Reading a minibinder's interface, swap by swap

The target is a lipocalin-like domain-containing protein from Burkholderiales, or possibly one domain of it: MDSARLFGRWQAQFDAGAGGTPTQAALQLERNQQFGGSLSGTITRDAAKAQVAGDVDNGVFTLEESSDGNAITATWTGQIVEGSCGREIRGVWKSVPGHTEHDFVLRKQANWQ

The starting design is a minibinder of 93 residues: SNLSVEEAREALVRAFERALAASPGGAVAQALMEIIRFLKRQAKERGDEEFLRGVEEVKQAYIEGEITPEQLIDRLAELLAEDRAIQEAFLAQ

Modelled complex:
């Protein structure tokens, strides 16, 4: 799968944990300008933004996120869903430290411009 | 050309500074992970299992907060200095 299909806006949906935690996030992915073949971007939960870096390798999606820009605070590992034309990814989000796990679904958003 | 550990470190610091300048808000973690992912990709493309294992160990230590960004760069420099093919790919970027 060419990583270019992953550029753009995605909505993340997490399995519901404790009630006060957001179950949705917006993910913006783009080509890493300095290192070809990988992804960089941001994830937004409500008004809070975090930076991410990732890639796809043989259909395996990986991403690391940092809430404060200085330390890794979560990792994502998932698979591109067969038959989704690269528009759906499912996997496990894991906090760091603590290693709390939540299932996620990423769905690519329509581009309205 | 083959790099000493110190020359590899200087090259990594330059790449880190460029990635940091390109990162919104100067995200250190994003910049360092981008470098790690590039090095892992180079090792995978070459079937360089020893380098890949070394980078993966250093990556996990960094993700878990066991080493600082400076220690991460130092450890990557040691790996890079021992691997001429990956040095050449890194310097060509």
């Amino acid at each position: 799968m060419d990583s270019a299909r992953l550029f753009g806006r995605w909505q993340a949906q997490f399995d519901a944990g404790a009630g006060g935690t957001p179950t949705q996030a917006a993910l913006q992915l783009e080509r890493n300008q300095q290192f070809g073949g990988s992804l960089s971007g941001t994830i937004t939960r409500d008004a809070a933004k975090a930076q991410v870096a990732g890639d796809v390798d043989n259909g395996v999606f990986t991403l690391e996120e940092s809430s404060d820009g200085n330390a890794i605070t979560a990792t994502w590992t998932g698979q591109i869903v067969e038959g989704s034309c690269g528009r759906e990814i499912r996997g496990v989000w894991k906090s760091v430290p603590g290693h709390t796990e939540h299932d996620f679904v990423l769905r690519k958003q329509a581009n309205w411009q | 050309s083959n790099l000493s550990v110190e020359e590899a470190r200087e090259a990594l610091v330059r790449a880190f500074e460029r990635a940091l300048a390109a990162s919104p808000g100067g995200a250190v973690a994003q910049a360092l992970m981008e470098i790690i992912r590039f090095l892992k990709r180079q090792a995978k493309e070459r079937g360089d299992e020893e380098f890949l294992r070394g980078v993966e160990e250093v990556k996990q230590a960094y993700i878990e907060g066991e080493i600082t960004p400076e220690q991460l760069i130092d450890r990557l420099a040691e790996l890079l200095a021992e691997d001429r093919a990956i040095q050449e790919a890194f310097l060509a970027q």

The site spans target strands carrying Q51 to D57 and T62 to S66, with a loop around F35 and another around G69 and I72. The binder's second helix lies across it, and the first and third helices touch its edges. All structures, and all judgments of whether binding rises, falls or holds, come from computation rather than measurement. Each trial makes its swaps on the running best, initially the starting design.

Would the F38M+R41K variant hurt the binder's grip on the target? Yes, it is predicted to weaken binding. In the second helix, M38 still rests against target F35, but K41 loses the arginine's hydrogen bond to the backbone of target G37 and finds no stable partner. Either that loss or the missing aromatic ring could be responsible.

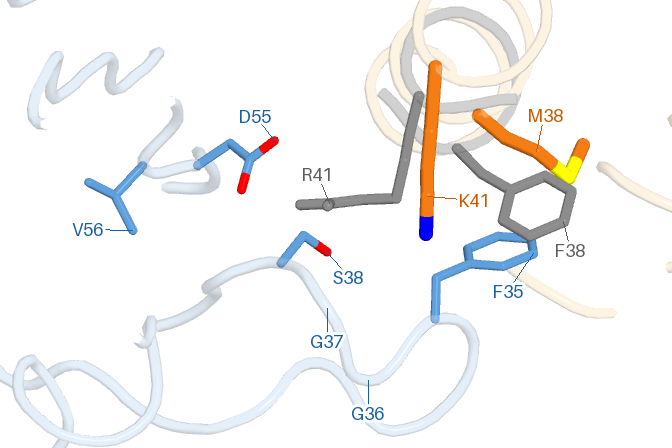
R41K and F38M near target F35, G37 and D55, with old side chains gray, new ones orange and target residues blue. In every panel, a dashed line is a polar contact in that particular model; some don't hold up in repeat predictions, and the text doesn't count them.

Suppose F38K+E64Q were introduced. What would happen to binding? It would probably weaken. In the third helix, Q64 keeps the hydrogen bond to target H99. K38 still touches target F35, but a charged side chain may suit that ring less well than phenylalanine does.

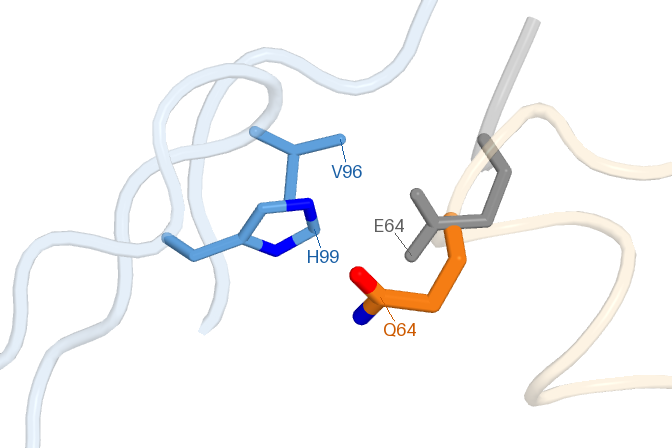
E64Q beside target V96 and H99.

Does the A22P+I35E+I63V variant hold on more tightly? Seemingly not; its predicted grip loosens sharply. E35 gives up isoleucine's hydrophobic contact with target F35, and the shorter V63 keeps target I72 but loses T75. Proline, which lacks a backbone hydrogen bond donor, may also disturb the first helix.

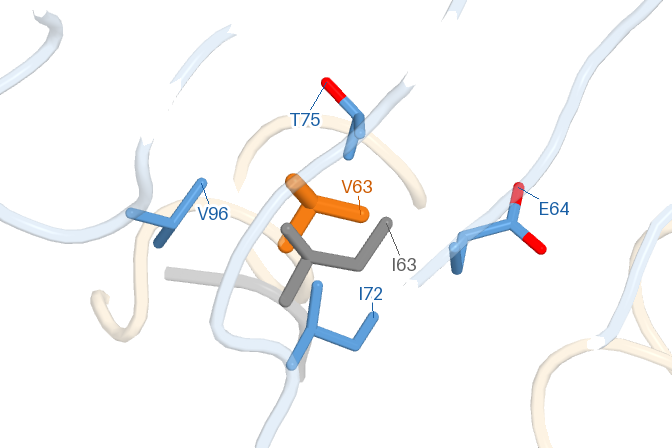
I63V beside target E64, I72 and T75.

How does predicted affinity change with A15G+R41L? It rises, and this becomes the running best. L41 lies against target G37 without the arginine's hydrogen bond, G15 only grazes target F35, and binder F90 now meets that ring. Glycine may make room there, though the contacts offer no clear explanation.

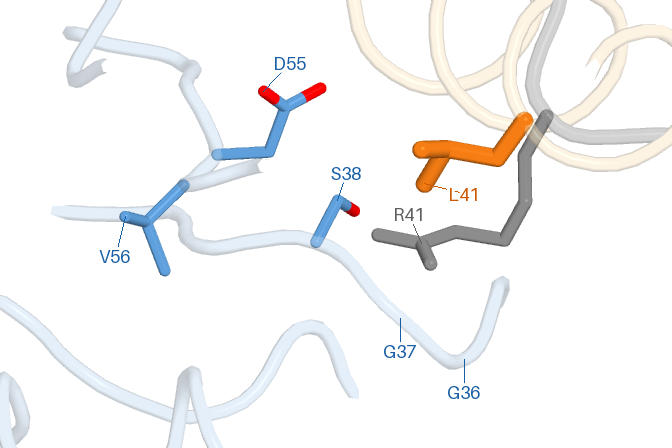
R41L beside target G37, S38 and D55.

Should A27T+R37Y bind worse than the running best? No, it is expected to bind better, and both swaps are kept. Y37 gives up arginine's salt bridges to target D55 and E64, but lies over A53 and G54 and hydrogen bonds to T62 and E64 on the same strands. A flat ring plausibly suits the surface that glycine leaves open. T27, in the loop before the second helix, keeps alanine's contacts with target Q51 and G69.

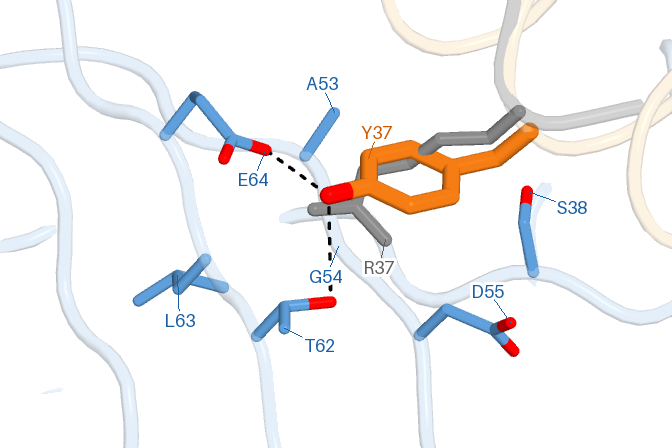
R37Y among target G54, D55, T62 and E64.

Does A22Q+Q30L lose or gain affinity? It is predicted to lose a great deal. Q22 adds a hydrogen bond to target Q34, but L30, though it fits against the target strand, cannot make glutamine's hydrogen bonds to the backbone of target G41 and V52. Covering those polar groups without satisfying them is the likely cost.

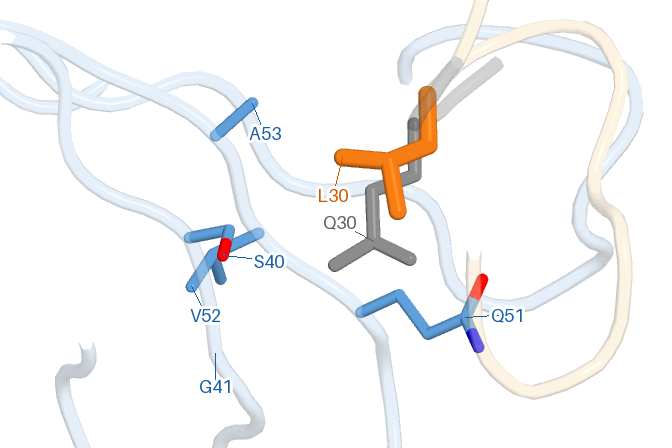
Q30L beside target G41, Q51 and V52.

Would Y37E+K44L+F90Y hurt the grip? Yes, modelled binding weakens. E37 loses tyrosine's hydrogen bonds and brings a negative charge close to target D55 and E64, while L44 forfeits salt bridges to target D55 and D57. Y90 stays on target F35. The acidic patch probably repels the new glutamate.

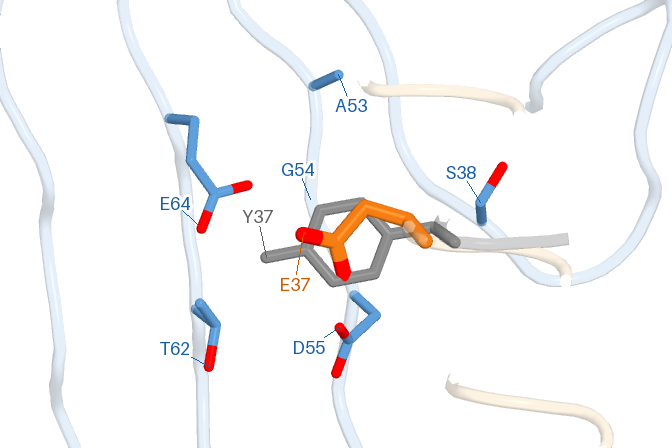
Y37E near target D55, T62 and E64.

What would happen if E34A+F38Y were introduced? Probably little change in binding, so the running best stands. A34 trades glutamate's contacts with target N32 and S40 for one with F35, and Y38 keeps a ring against that same target residue. Either both swaps are mild or their effects cancel.

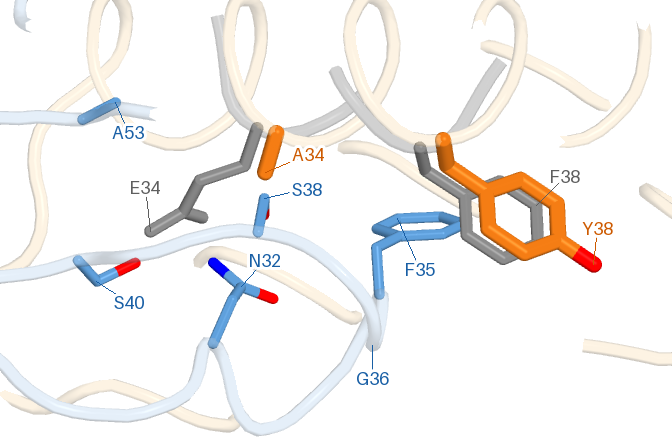
E34A and F38Y near target N32, F35 and S40.

Does A19Y+I35Y+Y62Q hold on more tightly? Seemingly not; the predicted grip is much looser. Y19 touches target Q34 but no longer F35, while Y35 stays on that ring. Q62 hydrogen bonds to the target backbone at I72 instead of N70. Binder V28 and Q30 lose their bonds to target G69 and G41, suggesting that the bulky tyrosines may shift the binder out of position.

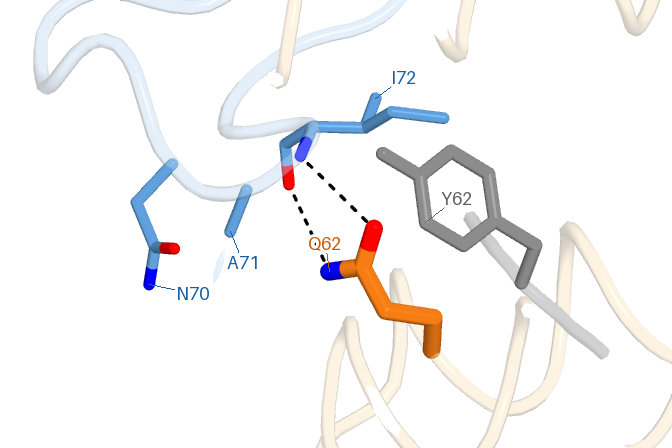
Y62Q beside target N70, A71 and I72.

What does A19L+K44F+I63L do to predicted affinity? It falls steeply, and no reliable bound arrangement emerges. The swaps enlarge an alanine facing target Q34 and F35, remove a lysine paired with target D55 and D57, and reshape the side chain against target I72. Without a dependable structure, the cause remains open.

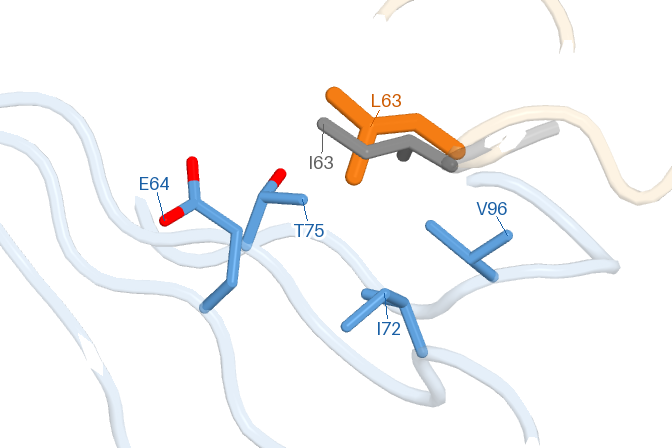
I63L with target E64, I72 and T75.

Should G15A+Q30E bind worse than the running best? Yes, far worse by prediction. A15, like the glycine, only brushes target F35. E30 is nearly the shape of glutamine, yet loses the hydrogen bonds to the backbone of target G41 and V52. A carboxylate cannot donate hydrogen bonds as an amide can, which may be decisive, although the restored alanine could contribute.

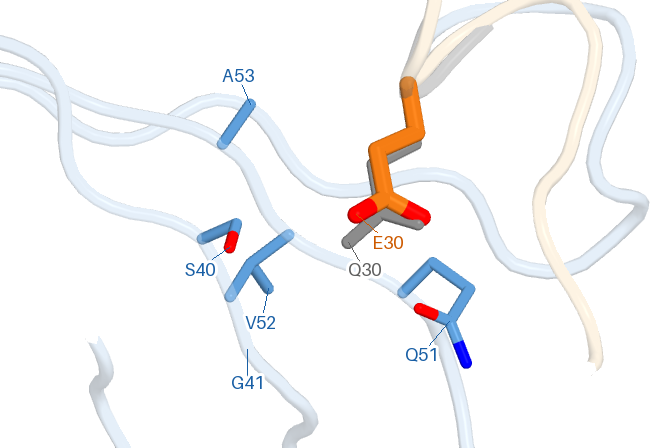
Q30E near target S40, Q51 and V52.

Does E34A+L41R lose or gain affinity? It gains in the prediction and becomes the running best. A34 again settles against target F35. The returning arginine recovers its hydrogen bond to target G37 and takes over the salt bridge to target D55 from binder K44. Since E34A brought no gain alongside F38Y, arginine may be the main contributor, and the earlier gain with leucine may have owed more to G15.

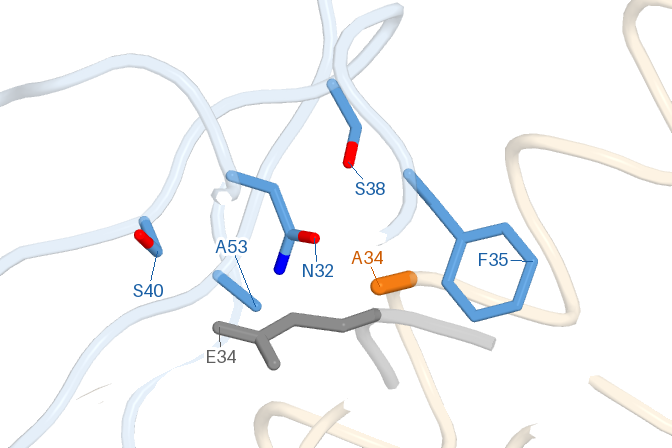
E34A near target N32, F35 and S40.

Would A34M+Y37L hurt the grip? Yes, computed binding weakens. M34 meets target N32 rather than F35. L37 still covers target G54, but loses the contact with D55 and the hydrogen bonds to T62 and E64. Hydrophobic bulk alone seems a poor substitute for a ring with a polar tip.

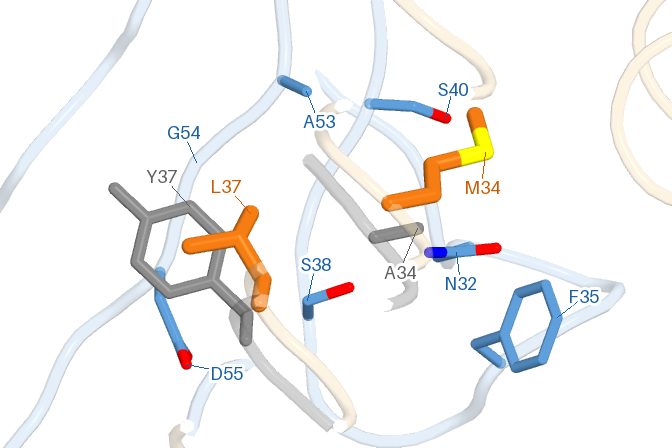
Y37L and A34M near target N32, F35, G54 and D55.

Suppose A34S+R41M were introduced. How would binding respond? It would probably weaken. S34 only skims target F35 and its neighbours. M41 reaches target G37 but offers it no hydrogen bond and cannot pair with D55, which fits a preference for arginine here.

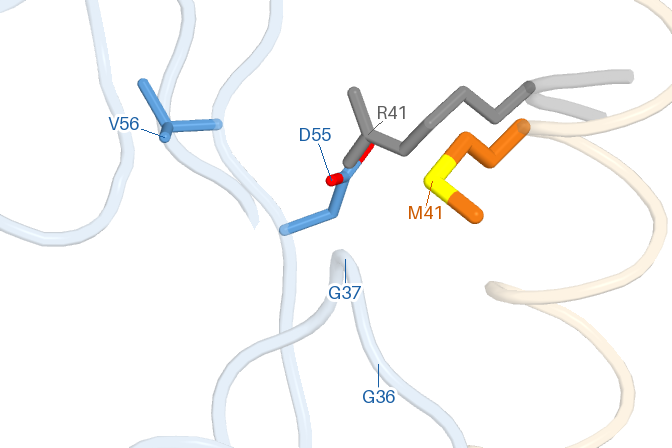
R41M beside target G37 and D55.

Does G26E+A29M+E45Q hold on more tightly? Seemingly yes, according to the prediction, and all three swaps are carried forward. Near the start of the second helix, M29 keeps the backbone hydrogen bond to target G69 and reaches in among target V52, A53, E64, E65, S66, N70 and I72. It apparently fills space that alanine left empty. In the preceding loop, E26 adds a hydrogen bond to target N32. Position 45 stays clear of the target, and the credit cannot be divided.

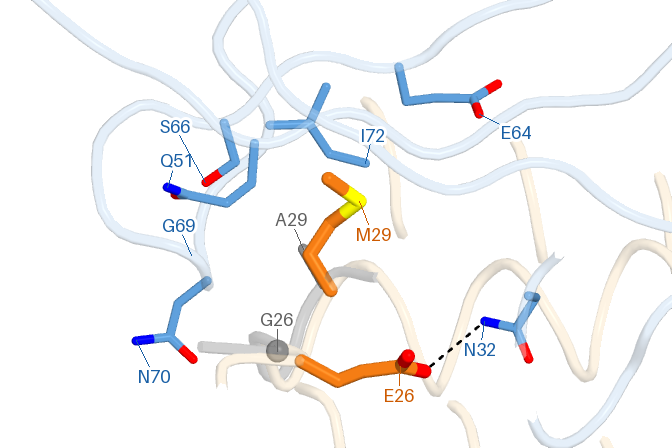
A29M and G26E near target N32, S66, G69 and I72.

How does predicted affinity change with K44L+I63V? It holds steady, leaving the running best in place. L44 loses the salt bridge to target D57, and V63 keeps target I72 while withdrawing from E64 and T75. Those contacts seem dispensable here, which hints that the companion swaps mattered more when these two appeared earlier.

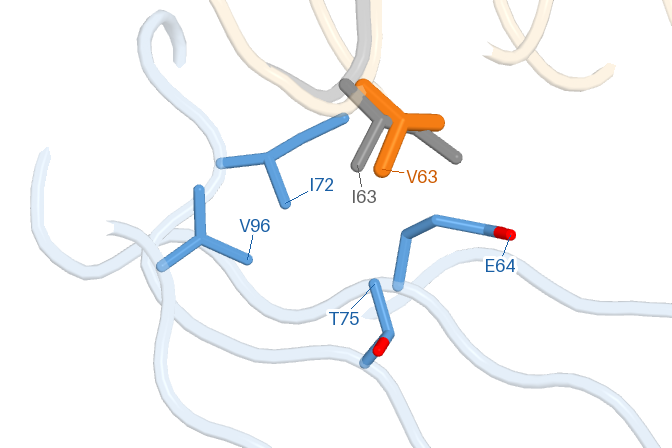
I63V near target E64, I72 and T75.

Should T27V+V28T bind worse than the running best? Yes, it is expected to bind far worse. V27 resembles threonine without the hydroxyl, and loses both the hydrogen bond to target G69 and the contact with Q51. T28 loses its backbone bond to target G69 too. Contacts between the first helix and target Q33 and Q34 also go, suggesting that this turn helps seat the binder.

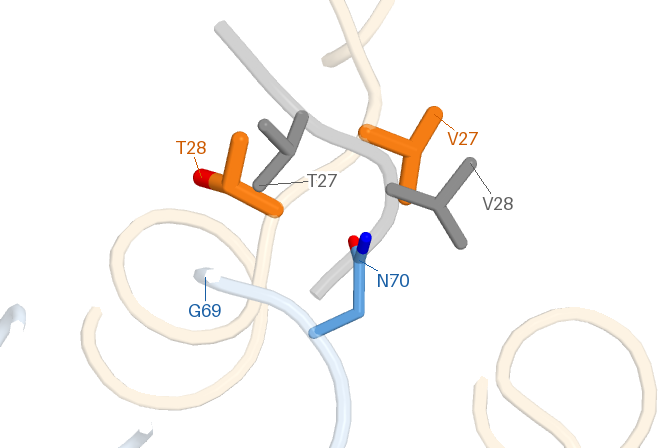
T27V and V28T near target G69 and N70, with the old binder laid onto the new pose.

Does V28F+Q93N lose or gain affinity? Neither, as predicted, so the swaps are not kept. At the binder's end, N93 still hydrogen bonds to target Q34 and touches F35. F28 loses the backbone bond to target G69 at no evident cost, which points toward T27 as the more sensitive residue in the previous trial.

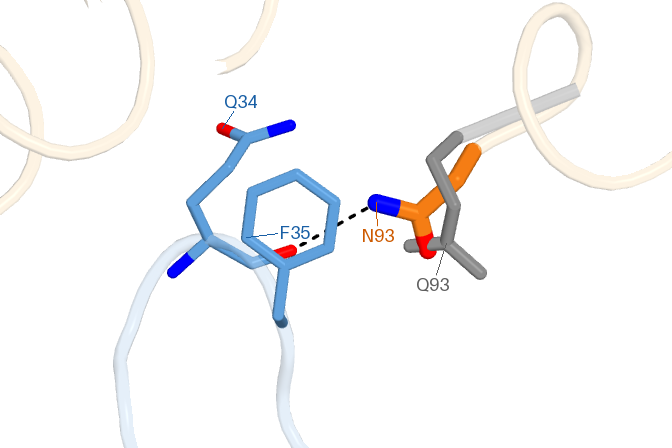
Q93N beside target Q34 and F35.

Would G15F+I63S hurt the grip? Yes, it is predicted to weaken binding. F15 presses on target Q34 and F35, but binder R18, A19 and A22 lose their contacts with that loop, perhaps through crowding. The small, polar S63 makes only faint contact with target I72 and its surroundings.

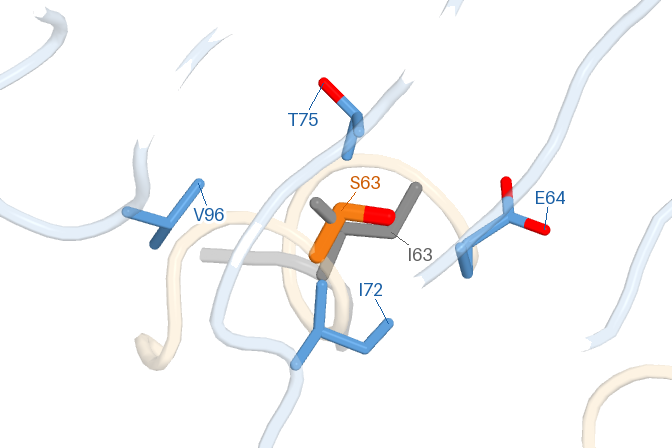
I63S near target E64, I72, T75 and V96.

The overall best differs from the start by A15G+G26E+T27 in place of alanine, together with A29M+E34A+R37Y+E45Q. It is predicted to bind far better than the starting design, with a confidently modelled interface: SNLSVEEAREALVRGFERALAASPGETVMQALMAIIYFLKRQAKQRGDEEFLRGVEEVKQAYIEGEITPEQLIDRLAELLAEDRAIQEAFLAQ

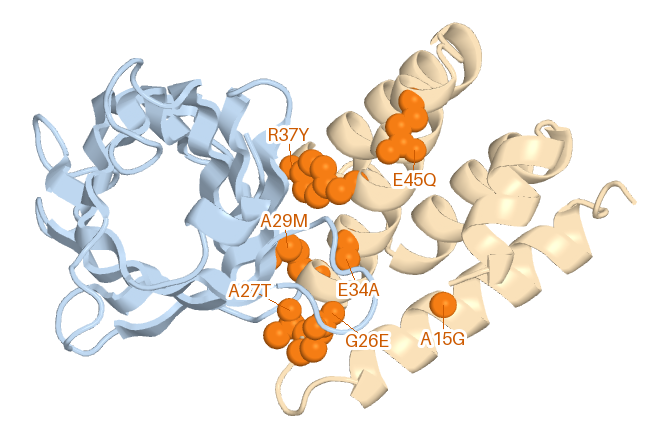
The final complex, with the target pale blue, the binder pale orange and side chains that differ from the start as orange spheres.

What does this target want? Every trial combined swaps, so each preference is an inference. Along the binder's second helix, the predictions favor methionine at 29 to fill the space by target S66 and I72, and glutamine at 30 to bond with the backbone of target G41 and V52. They favor tyrosine at 37 to cover target G54 and bond with T62 and E64, and arginine at 41 to reach target G37 and D55. In the preceding loop, they favor threonine at 27 against target G69, with E26 possibly helping at target N32.

Around target F35, the favored binder residues are small at 15, 19 and 34, hydrophobic at 35 and aromatic at 38. A branched hydrophobic residue, isoleucine or valine, suits 63 against target I72, while 44 and 93 tolerate some change. The predictions argue against an acid at 37, charges at 35 or 38, bulk at 15 or 19, and swaps that remove the hydrogen bond donors at 27 and 30.